The target is nitrogen regulatory protein P-II, a signalling protein of nitrogen metabolism.

Target sequence: MKLYNVKLLTITCEILAQENIIEILKKHEITGYTTYEVDGNGARGLRGQGLKTEKNVKVEVIMREEKLQDIVEEISRTLFANYAIVLYVSDVGVLRPEKF

Starting binder, a 91-residue helical minibinder: MSAEISPADRAFLERLIARARRYLREDPENADILEQIVRKLYRLVTKNPDFFGDDYDEVKELLEEADGDDIEEDAKALAAALKVLEAALAR

The site centres on the target's hydrophobic Ile15 and Leu16, surrounded by Glu14, Glu19, Glu54, Lys55, Asn82 and Tyr83. Binder helices 1 and 2 cover this patch, while helix 3 reaches the target loop carrying Leu46 and Arg47. Every binding verdict here is computed from predicted structures, with nothing measured. Each candidate is compared with the parent sequence, the best design up to that point.

## Candidate 1: E35S/Y42L

After E35S/Y42L, predicted binding is essentially unchanged, so the parent sequence stays. Binder position 35 has no stable partner with either side chain. Binder Tyr42 and Asp67 both rested against target Leu46, and those contacts disappear. They may be dispensable, or offset by new hydrogen bonds from binder Arg19 to the target's Leu16 backbone and Asn20.

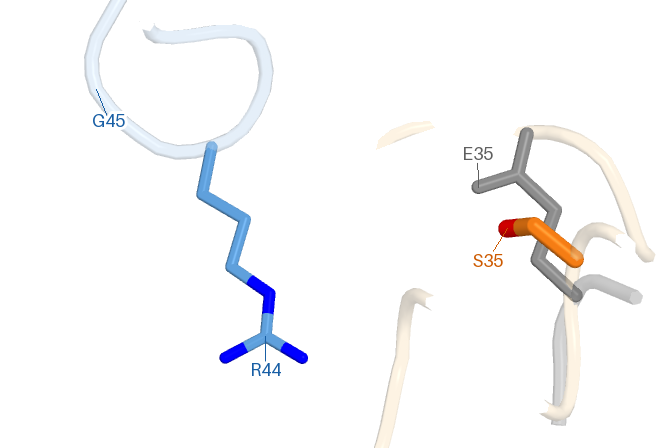
E35S, with the old side chain gray, the new one orange, and target Arg44 and Gly45 blue. Each close-up shows one of several predicted models, with close polar atoms joined by dashes; the discussion ignores those that don't recur across predictions.

## Candidate 2: F12H/Q36M

The binder is changed by F12H/Q36M, and modelled binding suffers. Binder Phe12 lay against target Asn82 and Tyr83, while Gln36 hydrogen-bonded to the target backbone at Ile15, Leu16 and Lys55. Methionine cannot replace those amide bonds, a plausible cost, but the candidate has no reliable placement and either edit could be responsible.

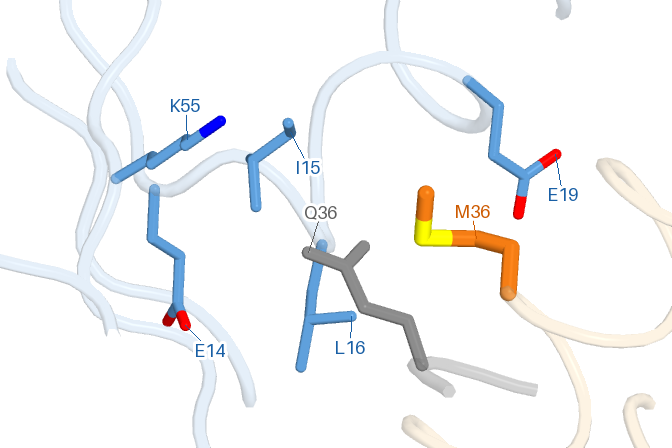
Q36M with target Ile15, Leu16 and Lys55.

## Candidate 3: R39Q/L63Q

The prediction places R39Q/L63Q level with the parent sequence, which is retained. Binder Gln39 gives up arginine's salt bridge to target Glu54. Target Leu46 loses its glancing contact with binder position 63 and its packing with binder Tyr42 and Asp67. Neither the bridge nor this loop packing appears essential.

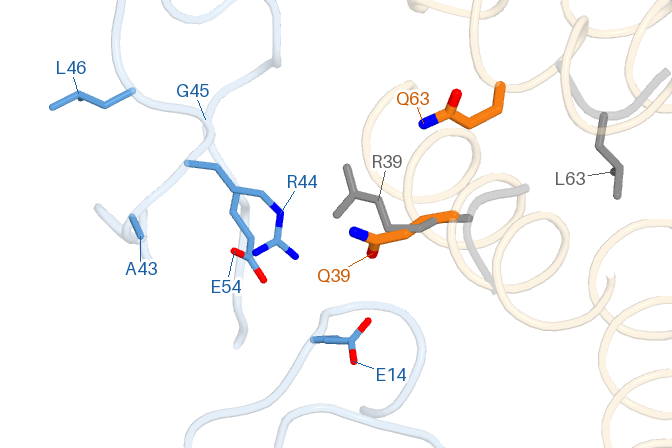
R39Q/L63Q with target Glu14, Leu46 and Glu54.

## Candidate 4: F12M/D67E

For F12M/D67E, the computed verdict is strongly detrimental. No dependable complex emerges. Binder Asp67 has already lost its contact with target Leu46 without evident penalty, so suspicion falls on removing the binder's Phe12 ring, whose flat face probably suits target Asn82 and Tyr83 better than flexible methionine.

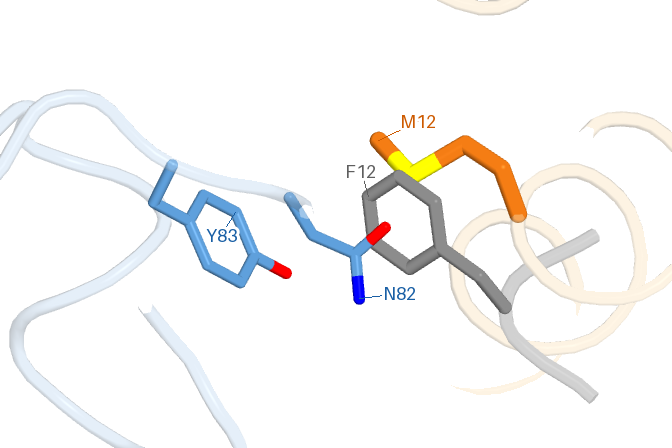
F12M with target Asn82 and Tyr83.

## Candidate 5: R19H/Q36W

The R19H/Q36W candidate is predicted to bind far more weakly than the parent sequence. Its docking is uncertain, leaving only the old contacts to reason from. Histidine, shorter and mostly neutral, is unlikely to reproduce binder Arg19's salt bridge to target Glu19. Tryptophan puts a bulky ring where binder Gln36 met the target backbone.

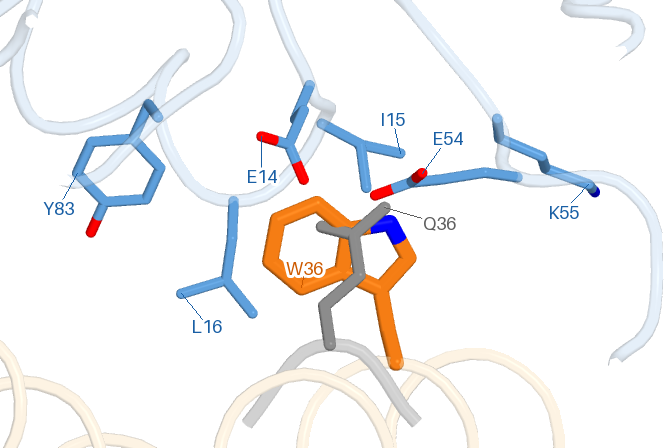
Q36W with target Ile15, Leu16 and Lys55.

## Candidate 6: R19K/K60R

Predicted binding improves after R19K/K60R, and both edits are carried forward. Binder Lys19 keeps the salt bridge to target Glu19, lies against target Leu16, and hydrogen-bonds to that residue's backbone and to target Asn20. Binder Arg60 finds no lasting partner, while binder Arg39 comes near the like-charged target Lys52. Lys19 seems the likelier contributor, although arginine made similar contacts in candidate 1 without a net gain.

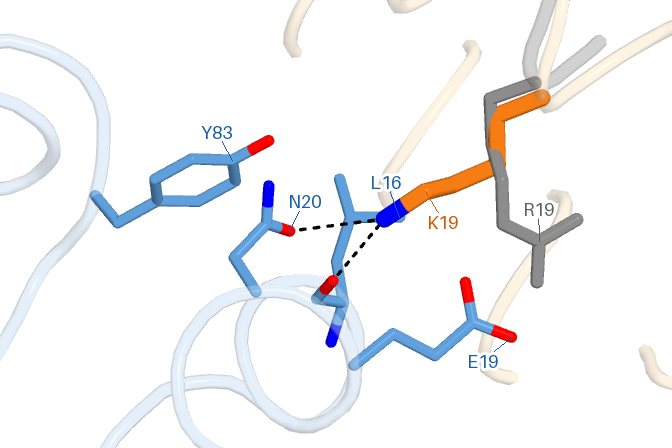
R19K with target Leu16, Glu19 and Asn20.

## Candidate 7: K19W/D32Y

Introducing K19W/D32Y impairs modelled binding. Binder Trp19 still touches target Leu16 and Glu19, but lysine's salt bridge and hydrogen bonds are gone. Binder Tyr32 adds contacts with target Glu54 and the Lys55 backbone, and binder Arg15 reaches target Asn20 and Glu23. These gains apparently cannot cover the losses, which include binder Ile33's packing and Gln36's bond to target Leu16.

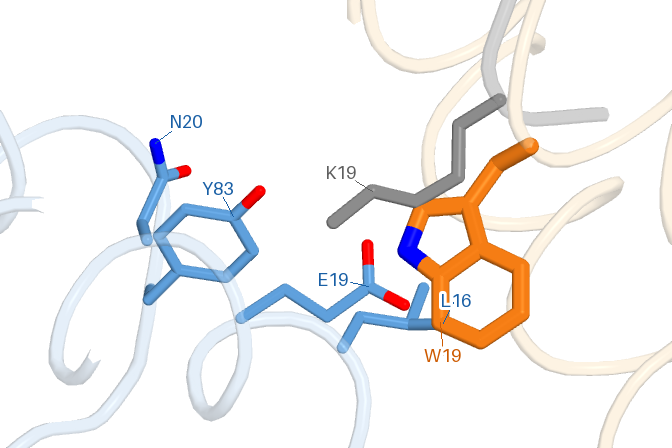
K19W with target Leu16, Glu19 and Asn20.

## Candidate 8: L16I/K40E

The calculation puts L16I/K40E far below the parent sequence. The candidate cannot be placed with confidence. Binder Lys40 paired with target Glu14 and contacted target Leu16, Asn82 and Tyr83, so glutamate here would probably set acid against acid. The binder's own Leu16 only grazed the target, though a β-branched replacement could disturb its helix.

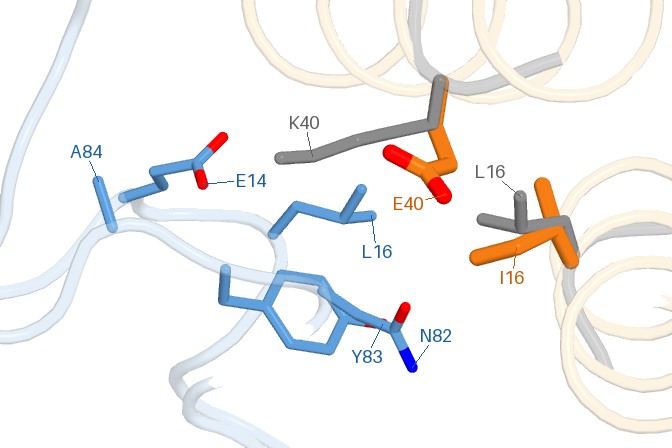
L16I/K40E laid onto the earlier design's pose, with target Glu14, Leu16, Asn82 and Tyr83.

## Candidate 9: K19Q/R39L

K19Q/R39L comes out as detrimental in the prediction. Binder Gln19 hydrogen-bonds to target Glu19 and the Leu16 backbone, but lacks the salt bridge and the bond to target Asn20. Binder Leu39 removes the like-charge approach to target Lys52, while binder Gln36 loses its bonds to target Leu16 and Lys55. The result fits a preference for positive charge at binder position 19 without isolating it.

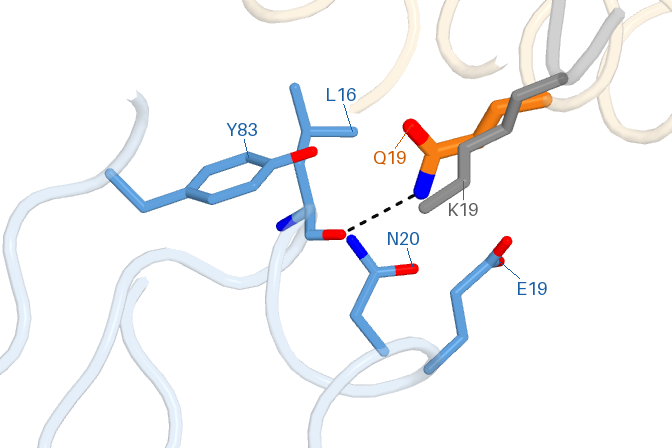
K19Q with target Leu16, Glu19 and Asn20.

## Candidate 10: K40H/L63A

The K40H/L63A candidate is a stronger predicted binder and becomes the parent sequence. Binder His40 hydrogen-bonds to target Glu14 and rests against it, replacing lysine's salt bridge and wider contacts. Binder Ala63 skims target Leu46 as leucine did. Elsewhere, binder Lys19 gains a hydrogen bond to target Tyr83, and binder Arg39 no longer sits close to target Lys52, so the benefit may be partly indirect.

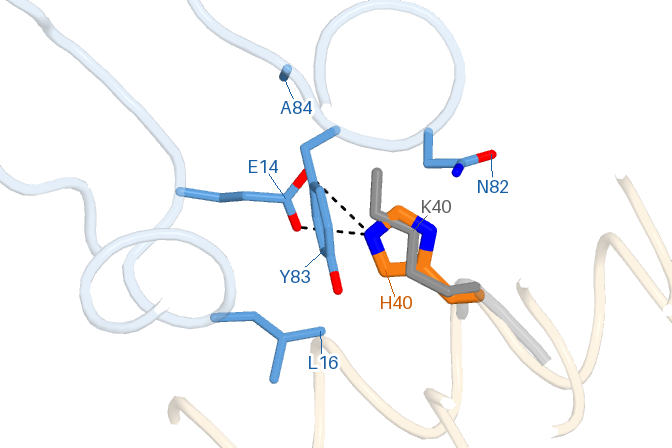
K40H with target Glu14, Asn82 and Tyr83.

## Candidate 11: F12E/L16V

Expected binding after F12E/L16V is sharply reduced. There is no trustworthy bound arrangement to inspect. Glutamate replaces the binder ring that covered target Asn82 and Tyr83 with a charge that is costly to bury. Valine at binder position 16, which scarcely met the target, may also weaken helix 1.

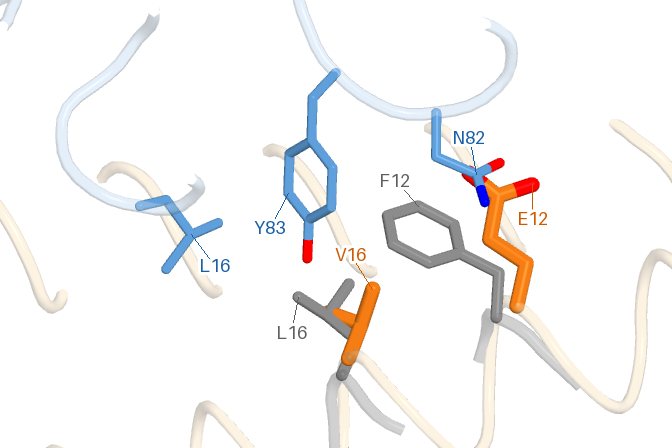
F12E/L16V laid onto the earlier design's pose, with target Leu16, Asn82 and Tyr83.

## Candidate 12: D32E/V38F

The binder takes D32E/V38F, and a large predicted impairment follows. Binder Glu32 keeps its contact with target Lys55 and adds Ile15, while binder Phe38 loses valine's faint touch on target Leu46. Binder Tyr23 lets go of target Glu19, and binder Asp67 of target Leu46. These changes hardly explain so large a drop; phenylalanine may crowd the binder's own helices.

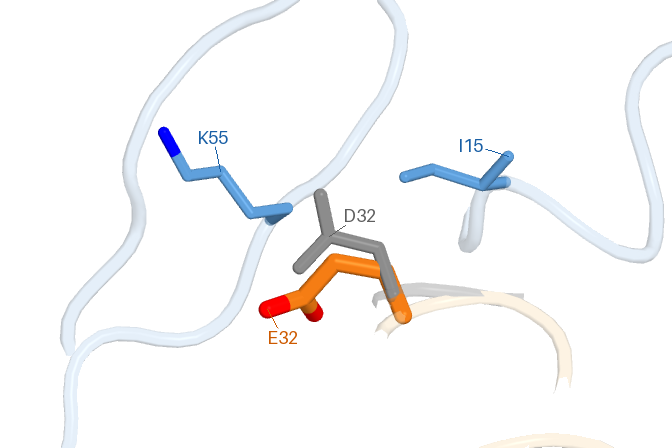
D32E with target Ile15 and Lys55.

## Candidate 13: R22Q/Q36H

Modelling ranks R22Q/Q36H far beneath the parent sequence. Binder Gln22 loses arginine's salt bridge to target Glu19, and binder His36 bonds to target Glu14 instead of the backbone at Ile15, Leu16 and Lys55. Binder Lys19 also releases target Asn20 and Tyr83. Both helices lose polar anchoring, so the cost cannot be assigned to one edit.

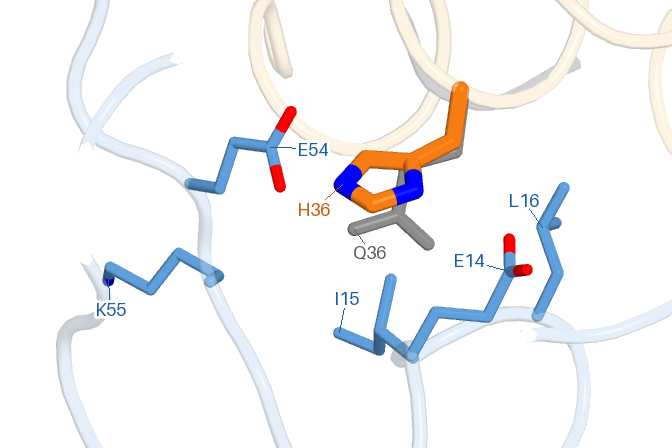
Q36H with target Glu14, Ile15, Leu16 and Lys55.

## Candidate 14: L16F/I33Q

The computed verdict on L16F/I33Q is severely detrimental. Binder Ile33 covered target Ile15 and Leu16, a hydrophobic surface that polar glutamine should suit poorly. Phenylalanine adds bulk at binder position 16 and may strain the fold. With no convincing docked structure, both explanations remain inferences.

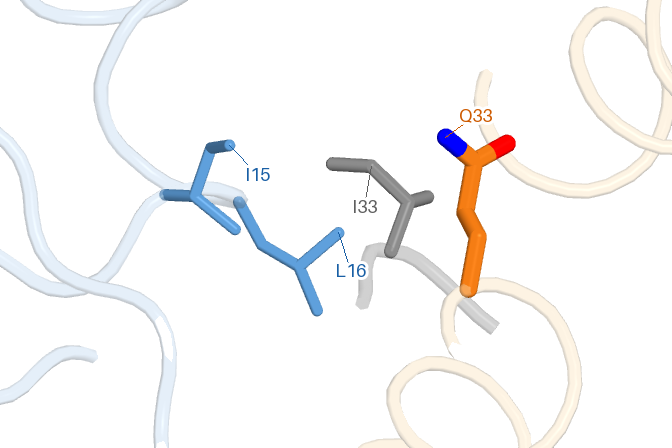
I33Q with target Ile15 and Leu16.

## Candidate 15: I33L/Q36R

The I33L/Q36R candidate is expected to be a much weaker binder than the parent sequence. Its position on the target is unresolved. Leucine preserves the hydrophobic character of binder position 33, though not its shape. Arginine is the more drastic change, being longer than binder Gln36 and unable to accept hydrogen bonds from the target backbone with its side chain.

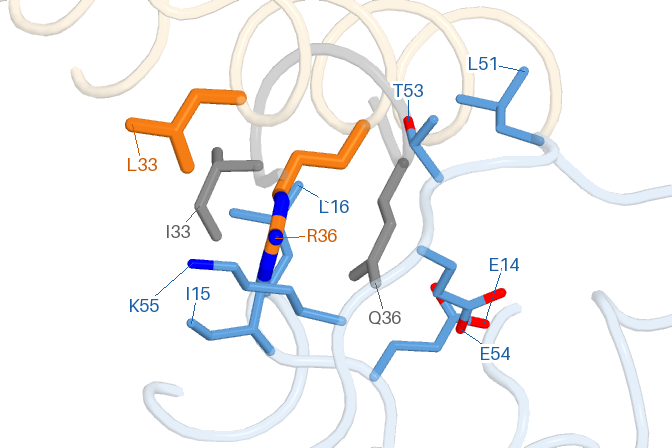
I33L/Q36R with target Ile15, Leu16, Glu54 and Lys55.

## Candidate 16: M1S/R15E

Modelled binding improves after M1S/R15E, making this the parent sequence. Binder Arg15 had no persistent partner, whereas Glu15 hydrogen-bonds to target Asn20 and Tyr83 and leans on the tyrosine. Binder position 1 makes no stable contact before or after. The gain plausibly comes from the carboxylate accepting hydrogen bonds beside binder Lys19, though the edits are not tested separately.

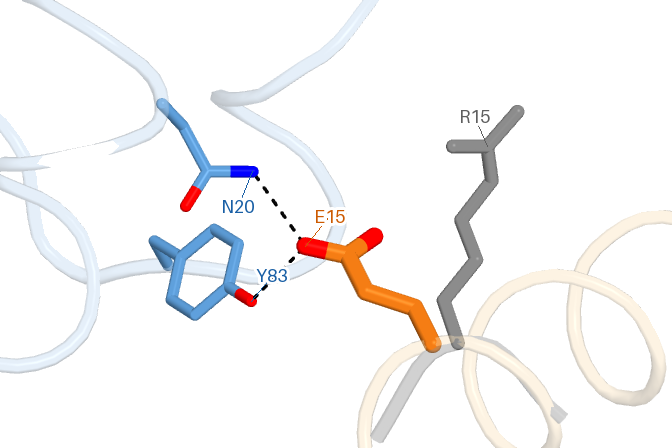
R15E with target Asn20 and Tyr83.

## Candidate 17: K19R/E35K

Changing the binder by K19R/E35K weakens predicted binding. Binder Arg19 keeps lysine's polar contacts, losing only the packing against target Glu19. Binder Glu35 has by now formed a salt bridge with target Lys52, which its lysine replacement merely brushes. Positive charge near that target lysine, a poorer arginine fit, or both could account for the decline.

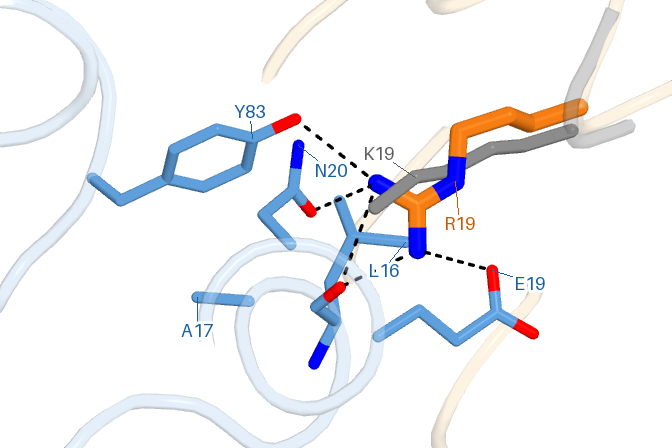
K19R with target Leu16, Glu19, Asn20 and Tyr83.

## Candidate 18: F12L/H40E

The prediction sets F12L/H40E far below the parent sequence. Binder Leu12 reaches target Asn82 but no longer Tyr83, and binder Glu40 trades histidine's hydrogen bond for an approach to the acidic target Glu14 and Glu54. The binder shifts, its Ile33 leaving target Leu16 and its Gln36 losing the bond to target Ile15. Repulsion and lost aromatic packing probably both contribute.

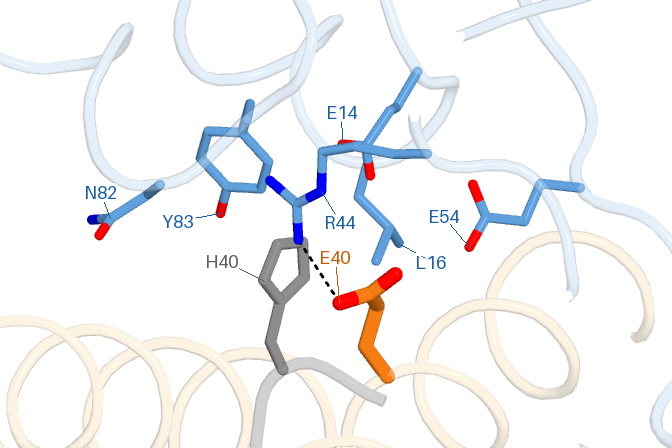
H40E with target Glu14, Glu54 and Tyr83.

## Candidate 19: E35S/E64L

E35S/E64L is computed to be inconsequential and is not carried forward. Binder Ser35 drops the salt bridge to target Lys52. Binder Leu64 keeps the backbone hydrogen bond to target Arg47 and adds packing against target Leu46 and Arg47. Either these changes cancel or neither matters much.

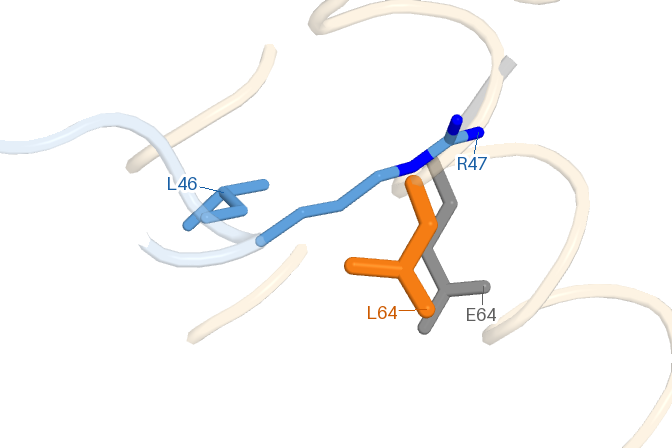
E64L with target Leu46 and Arg47.

## What the target asks of a binder

The best design is candidate 16, which carries M1S/R15E/R19K/K40H/K60R/L63A. It is predicted to bind far better than the starting binder, with a confidently modelled interface.

Final sequence: SSAEISPADRAFLEELIAKARRYLREDPENADILEQIVRHLYRLVTKNPDFFGDDYDEVRELAEEADGDDIEEDAKALAAALKVLEAALAR

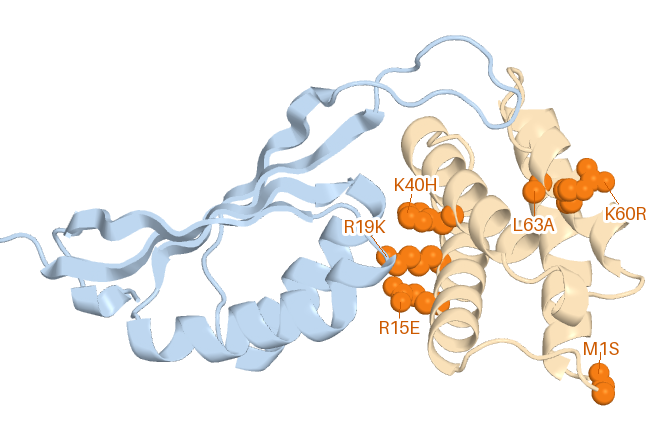
The final complex, with the target pale blue, the binder pale orange, and side chains that differ from the start as orange spheres.

At the centre, the predictions favor binder Gln36, whose amide bonds to the target backbone, flanked by hydrophobic Ile33 and Ile37 over target Leu16. They also favor aromatic Phe12 on the binder against target Asn82 and Tyr83. Every candidate replacing binder Phe12, Ile33 or Gln36 fares worse, although each carries another edit too.

Around that centre, the favored binder offers Lys19 and Arg22 to target Glu19, Glu15 to target Asn20 and Tyr83, and His40 to target Glu14. Packing on target Leu46 and the salt bridges from binder positions 35 and 39 look more negotiable.

The predictions argue against an acid at binder position 40, loss of positive charge at 19, loss of the phenyl ring at 12, and bulky or non-amide replacements at 36. Large aromatics at binder positions 16 and 38 also warrant caution, since residues that hardly meet the target may still hold the binding helices in place.